# Substitutions in a minibinder against a Hymenobacter TonB domain

The target was a TonB C-terminal domain-containing protein from Hymenobacter, possibly a single domain of it. Its binding site comprised an exposed stretch of strand, the neighbouring strands and loops, and an adjacent helix.

Target sequence: MRYSCPAISFSYFKRFLLTLLVGGGLGMLSHSAQAQNQLPQDAESPFRLLPNYEKVYTYVERMPVFKNGGNEGLMAFIKKNRPTLPAGAKGLFMDFVVDKSGKPTQAKLITVPSGITIPTSTYQEVGRLLKEMEFVPGQQGGRAASVSFTVPLARSK

Starting binder sequence: SEPLYERLLELFSRLRRAKKAAVLERLKKDLREVAKALGLDEDYAEQVEDAIEAADEFFRQSQ

Predicted structure:
């Protein structure tokens, strides 16, 4: 990792920035963007290890893609099926892992602000959403990878 | 627009897991820029700000 290189989210923007640069004909891949090696100035590991030594990535070269309409389709699916916001919450998010088979696992609900009790009915609503979610798995180094995801579920008006 | 949605979801994931203040501030900036580029409706724009607020709270508590 290179602290002195401005390899910020360059790897994180790499798909977006590379598309823009190539599309613009600037061809200035001077950011030296590679799949993973040009991390940002305060680089952090792109994965964590589970107790069984399996990697769970925060980001990968090819992110998981929701099968029904891509990741735009994922956002639309959630919007049409918004879970009930817990009383007192301003917002509700879900952390989960898209596993190597493209299935969401290890789901956790996060309230804004933190510490709000989440009722059983909200867990049941989210459980029904999860059953309908299917992804093309993420890929790292040409292999299927487990990838952490966070999606907004609901907010107050 | 699908590459931008892929980037948006990457940024949401990283925002939740940032361990350094400089990384967090950079992710906030990037997330706002991607949201603007997508032309997200008001609902999603506010959810981006809620995600940032949650990340700030989590980061502060983890220090």
């Amino acid at each position: 990792m290179r602290y002195s290189c401005p390899a910020i989210s360059f790897s994180y923007f790499k798909r977006f920035l590379l598309t823009l640069l190539v599309g613009g004909g600037l061809g200035m891949l001077s950011h030296s963007a590679q799949a993973q090696n040009q991390l940002p100035q305060d680089a952090e590991s792109p994965f964590r290890l589970l107790p069984n030594y399996e990697k769970v990535y925060t980001y990968v070269e090819r992110m998981p893609v929701f099968k029904n309409g891509g990741n735009e389709g994922l956002m639309a699916f959630i919007k049409k099926n918004r879970p009930t916001l817990p009383a007192g919450a301003k917002g509700l998010f879900m952390d989960f892992v898209v596993d190597k088979s493209g299935k969401p696992t290890q789901a956790k609900l996060i309230t804004v602000p933190s510490g709000i009790t989440i009722p059983t009915s909200t867990y049941q609503e989210v459980g029904r959403l999860l059953k309908e979610m299917e992804f093309v798995p993420g890929q790292q180094g040409g292999r299927a990878a487990s990838v952490s995801f966070t999606v907004p579920l609901a907010r107050s008006k | 627009s699908e590459p931008l949605y892929e980037r948006l979801l990457e940024l949401f994931s990283r925002l939740r897991r940032a361990k350094k203040a400089a990384v967090l501030e950079r992710l906030k900036k990037d997330l706002r820029e991607v949201a603007k580029a997508l032309g997200l409706d008001e609902d999603y724009a506010e959810q981006v700000e809620d995600a940032i607020e949650a990340a700030d709270e989590f980061f502060r508590q983890s220090q």

The 63-residue binder had three helices. The first lay along target N71, F149 and T150, and the third reached target F93, P152 and R155. All structures and outcomes here were computed, and none was measured. Each trial modified the best design so far, the incumbent.

## 1. L4->M/E10->K/D41->N

Binder L4 had no steady contact, E10 rested against target Y59, and binder D41 formed a salt bridge with target K79. With these substitutions, the binder was predicted to underperform the starting design badly. No reliable pose emerged. Reversing one negative charge and removing another may have hurt, but the effects were inseparable.

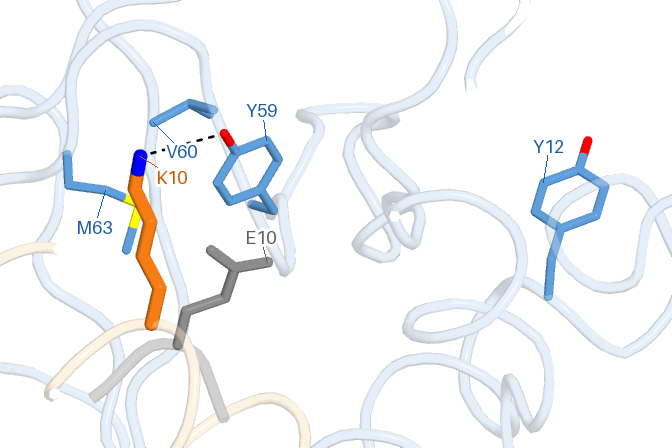
Binder E10->K near target Y59 and M63, with the old side chain gray, the new one orange and target residues blue. Dashes in these pictures mark polar contacts in a single prediction; the discussion ignores those that don't recur across predictions.

## 2. R17->N/R26->K/Q47->M

Binder R17 bonded to target D95 and T150 but lay near the similarly charged target R48. Binder R26 had no steady contact, and Q47 packed against target P152 and R155. Predicted binding was severely impaired. Binder N17 touched only target T58, while binder M47 added target R82. The lost polar bonds were a possible, untested cause.

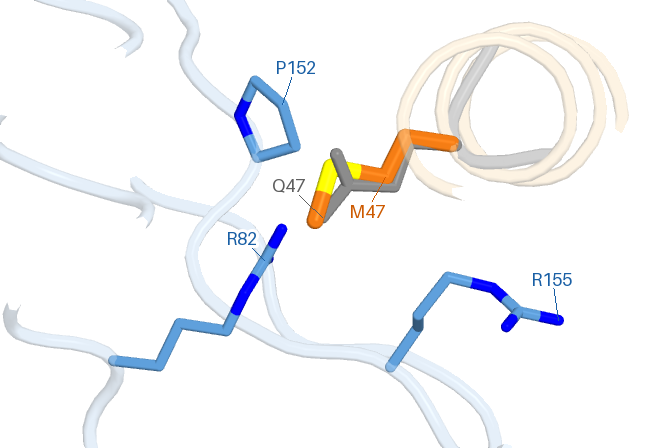
Binder Q47->M near target R82, P152 and R155, with the old binder overlaid on the new pose.

## 3. F12->I

Binder F12, in the first helix, lay against target T150 and P152. Predicted affinity after F12->I stood above the incumbent's, and the substitution was carried forward. The isoleucine touched only target T150, and the pose shifted, moving binder E6 from target M63 to V65 and N71. A smaller hydrophobic side chain may have let the helix settle better against the strand.

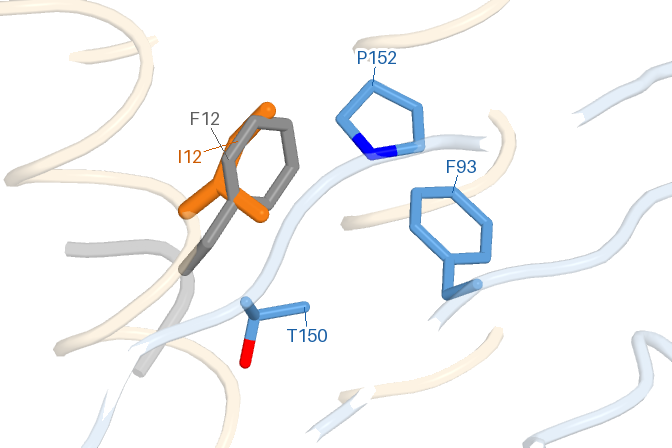
Binder F12->I beside target F93, T150 and P152.

## 4. E2->H/S13->Q/R17->S

Binder E2 hydrogen-bonded to the backbone of target N71 and E72. Binder S13 bonded to the target T150 backbone, and binder R17 engaged target D95, F149 and T150. On this prediction, binding would be much weaker. The model could not place the variant with confidence, perhaps because several polar anchors changed at once.

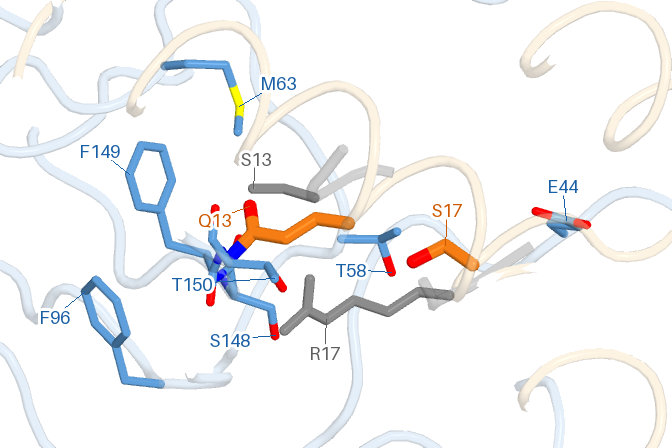
Binder S13->Q/R17->S near target S148, F149 and T150, overlaid on the earlier pose.

## 5. R14->K/A18->G/D41->E

Binder R14 packed against target Y59, binder A18 grazed target E44, and binder D41 paired with target K79. The variant fell far short of the incumbent in the prediction. Its pose was uncertain although every charge was preserved, so side-chain shape or the flexibility of glycine may have mattered.

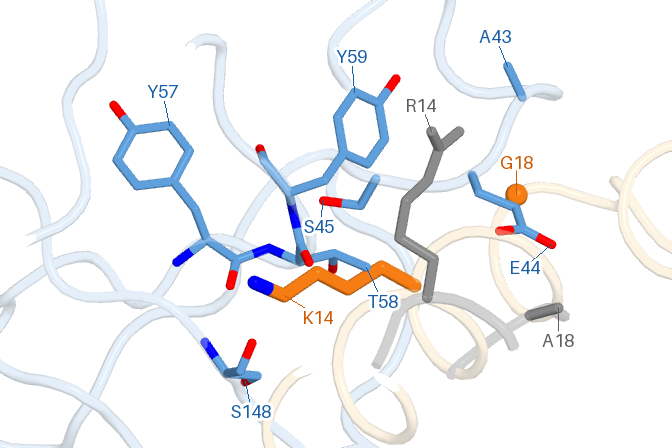
Binder R14->K/A18->G near target E44 and Y59, overlaid on the earlier pose.

## 6. R14->L/F58->L

Binder R14 leaned on target Y59, while binder F58, in the third helix, had no steady contact. Modelled binding was greatly impaired, with no dependable pose. Arginine can lie flat against an aromatic ring, which lysine and leucine do less well, but neither replacement was tested alone.

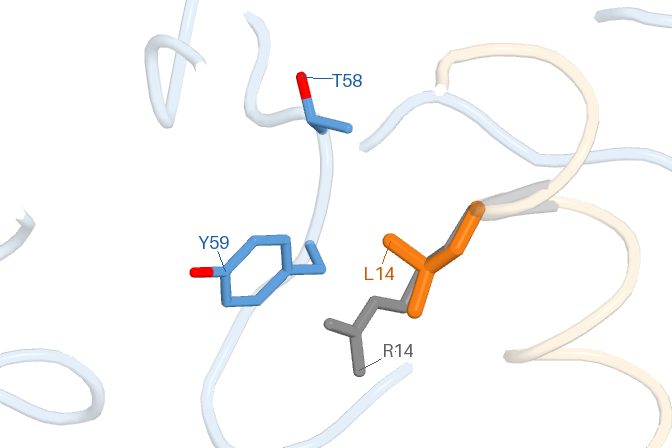
Binder R14->L near target T58 and Y59, overlaid on the earlier pose.

## 7. S13->I/Y44->V

Binder S13 sat against target F149 and the T150 backbone, and binder Y44 touched target M75. Computed affinity stood far below the incumbent's. No convincing pose was found. Isoleucine lacks a hydroxyl and may have crowded the strand, though the loss of tyrosine could also have contributed.

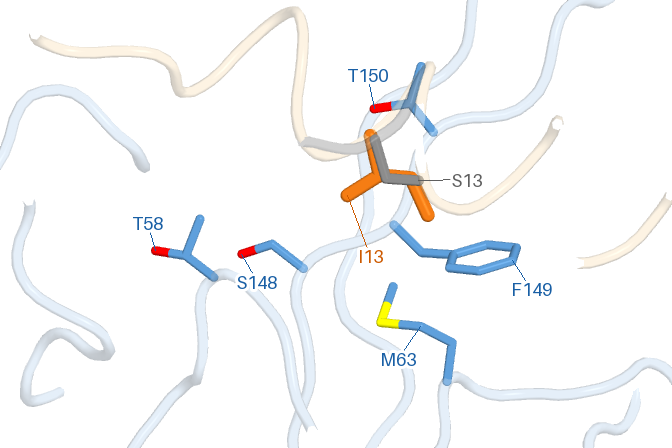
Binder S13->I near target S148, F149 and T150, overlaid on the earlier pose.

## 8. K20->R

Binder K20, in a loop, touched target E44 and bonded to it through its own backbone. On this prediction, K20->R would make binding essentially no different, and it was not retained. The pose shifted and the arginine made no steady contact, suggesting that this loop contributed little.

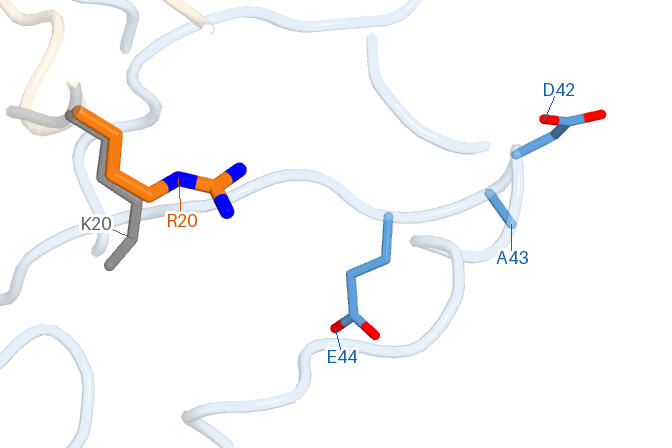
Binder K20->R near target D42, A43 and E44.

## 9. R17->Q/K19->R

Binder R17 contacted target T58, D95 and S148 through T150, while binder K19 touched target E44. With both replaced, the binder was predicted to outperform the incumbent and succeeded it. Binder Q17 packed against target T58 and S148, and binder R19 kept a backbone hydrogen bond to target E44.

The pose shifted, and binder D41 and Y44 left target K79 and M75. The contacts did not explain the gain, but they showed that the salt bridge from position 17 was dispensable here.

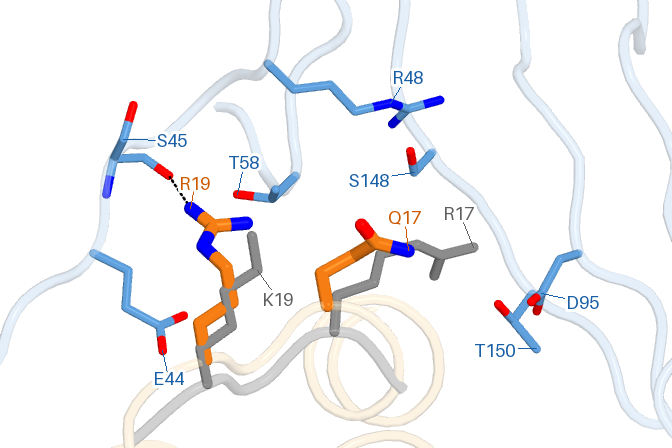
Binder R17->Q/K19->R near target E44, T58, D95 and S148.

## 10. R16->I

Binder R16 formed a salt bridge with target D95 and lay across target I110 and T150. Predicted binding was sharply impaired. The isoleucine made no steady contact. The position probably needed both the reach and the charge of arginine, especially with R17 gone.

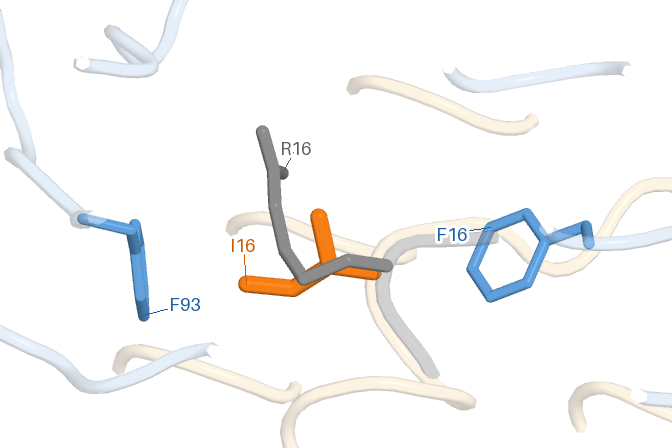
Binder R16->I with target F16 and F93, the old binder overlaid on the new pose.

## 11. Q47->F

Binder Q47, in the third helix, packed against target P152 and R155. Predicted affinity after Q47->F stood far below the incumbent's. The ring touched target R82, P152, L153 and A154 but not R155, and the shifted pose separated binder L9 from target M75. In this background, the ring's bulk may have displaced the binder.

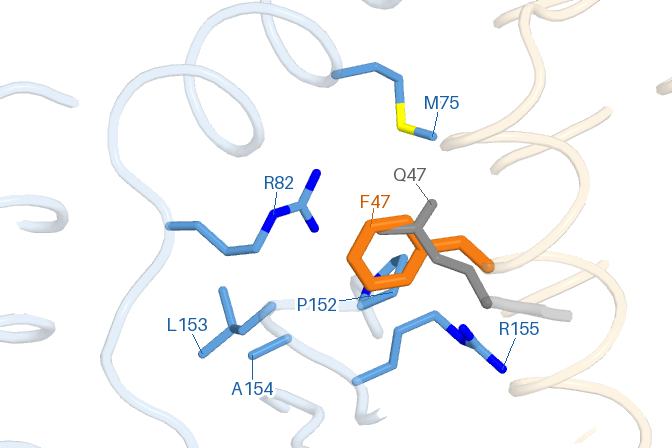
Binder Q47->F near target R82 and P152 through R155.

## 12. S13->T/Q47->F

Binder S13 met target F149 and T150, and binder Q47 met target P152 and R155. On this prediction, binding would be weaker, though by less than with Q47->F alone. Binder T13 kept the hydrogen bond to the target backbone and added target S148, while the ring lay on target P152, A154 and R155. Threonine apparently offset part of the penalty.

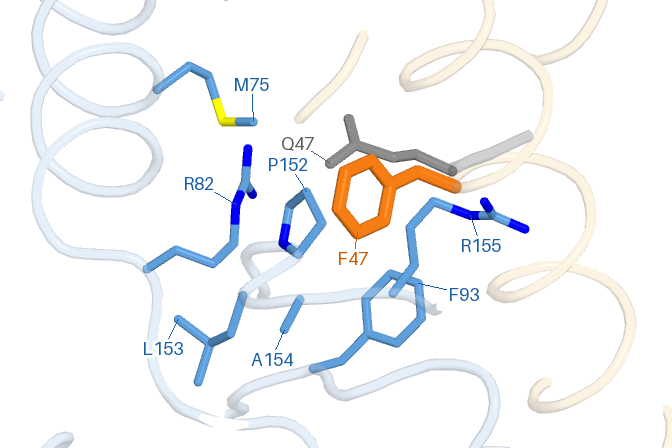
Binder Q47->F near target P152, A154 and R155.

## 13. E57->R

Binder E57, late in the third helix, hydrogen-bonded to target S114, including its backbone. With E57->R in place, the binder was predicted to underperform the incumbent by a wide margin. Its placement became unreliable. A carboxylate accepts hydrogen bonds whereas the arginine side chain donates them, so this anchor was probably lost.

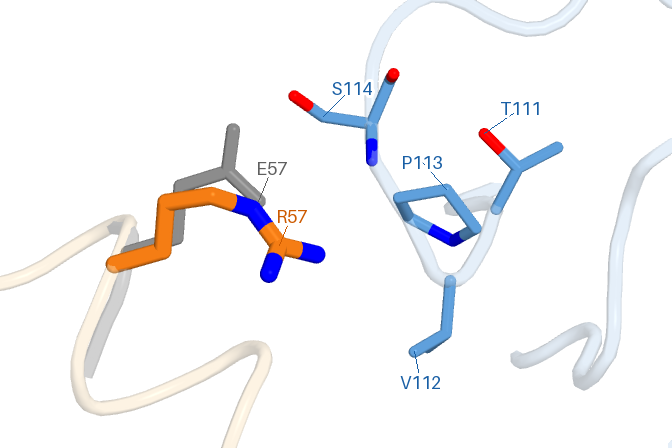
Binder E57->R near target V112, P113 and S114, overlaid on the earlier pose.

## 14. L9->F/S13->T/Q47->F

Binder L9 nestled among target N71, M75 and F149. Binder S13 and Q47 lay on the target strand, at F149 and T150 and at P152 and R155 respectively. Modelled binding was heavily impaired. Binder F9 additionally reached target L74 and V151, while binder F47 moved to target F93, V151 and P152. Only L9->F distinguished this variant from trial 12, suggesting that the ring was too large for this hydrophobic patch.

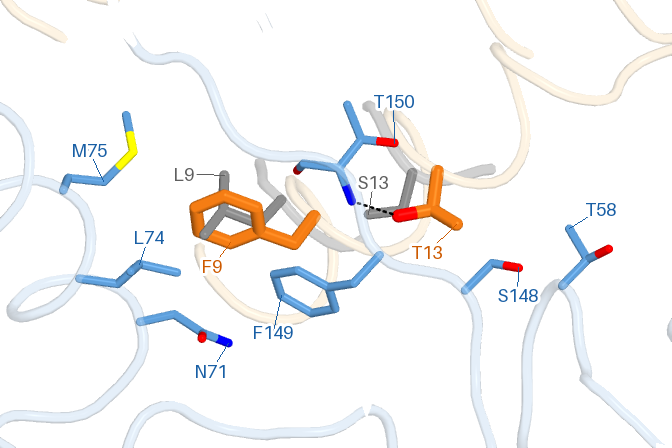
Binder L9->F/S13->T near target L74, M75, F149 and T150.

## 15. Q17->H/E46->G/Q47->F

Binder Q17 touched target T58 and S148, binder E46 formed a salt bridge with target R155, and binder Q47 rested on target P152 and R155. Predicted affinity stood above the incumbent's, and all three substitutions were kept.

Binder H17 retained the glutamine's partners, binder G46 bonded to target R155 through its backbone, and binder F47 covered target P152, A154 and R155. Binder I12 also gained target P152, and binder D41 and E42 met target K79. Glycine may have made room for the ring to settle, although its effect could not be separated from that of histidine.

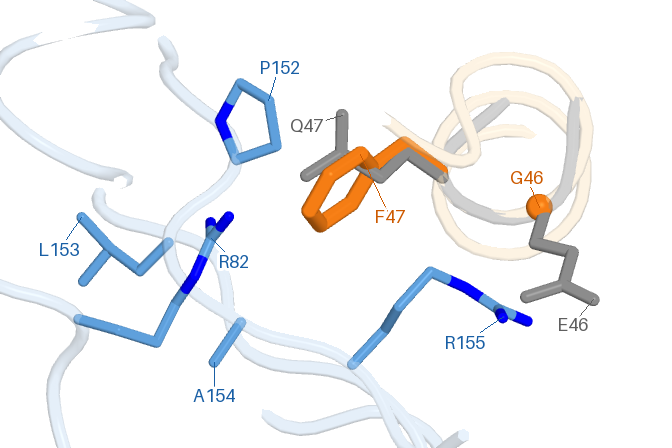
Binder E46->G/Q47->F near target P152, A154 and R155, with the old binder overlaid on the new pose.

## 16. E6->Q

Binder E6, early in the first helix, packed against target N71. On this prediction, E6->Q would leave binding about the same, and the incumbent remained. Glutamine kept that contact, and binder E42 gained a salt bridge with target K79. Charge at position 6 appeared unimportant.

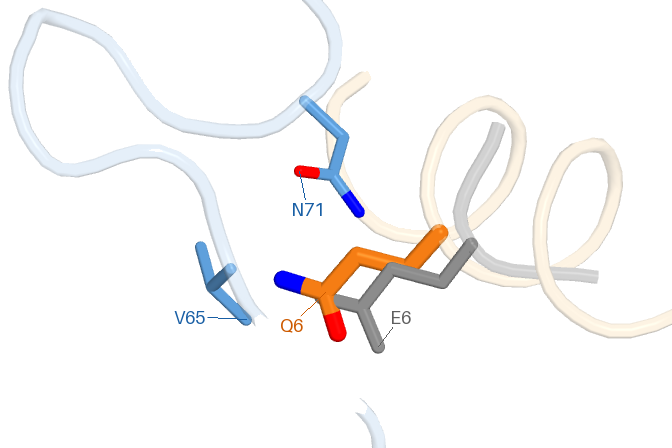
Binder E6->Q near target V65 and N71.

## What the predictions favored

The best design came from trial 15 and differed from the start by F12->I/R17->H/K19->R/E46->G/Q47->F. It was predicted to bind far better than the start, with a confidently modelled interface.

Final binder sequence: SEPLYERLLELISRLRHARKAAVLERLKKDLREVAKALGLDEDYAGFVEDAIEAADEFFRQSQ

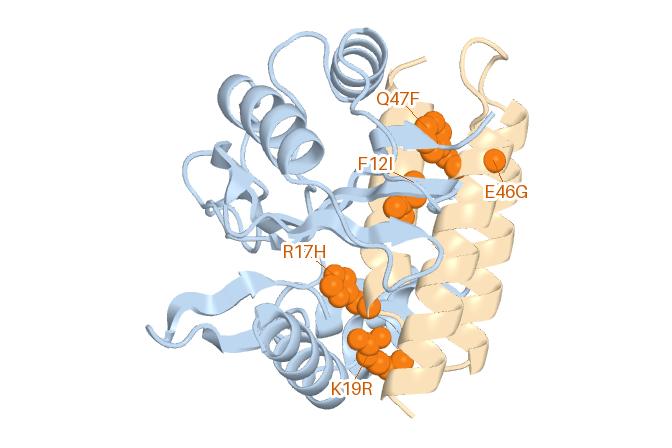
The final complex, with the target pale blue, the binder pale orange and side chains differing from the start as orange spheres.

Along the first helix, the predictions favored aliphatic over aromatic side chains at binder position 9, against target N71 and F149, and position 12, against target T150 and P152. They favored a long, positive side chain at binder position 16 for target D95, while position 17 accepted glutamine or histidine against target T58 and S148. Less direct evidence supported a small hydroxyl-bearing residue at binder position 13, by the target T150 backbone, and arginine at binder position 14, against target Y59.

Along the third helix, they favored a hydrogen-bond acceptor at binder position 57 for target S114. Acidic binder residues 42, 43, 50 and 53 paired with target R82, R155 and K90, but were never varied. An aromatic ring at binder position 47, over target P152, A154 and R155, was favored only together with G46 and H17.

The clearest things to avoid, according to the predictions, were a short hydrophobic residue at binder position 16, a positive charge at 57, extra bulk at 9, and phenylalanine at 47 on its own.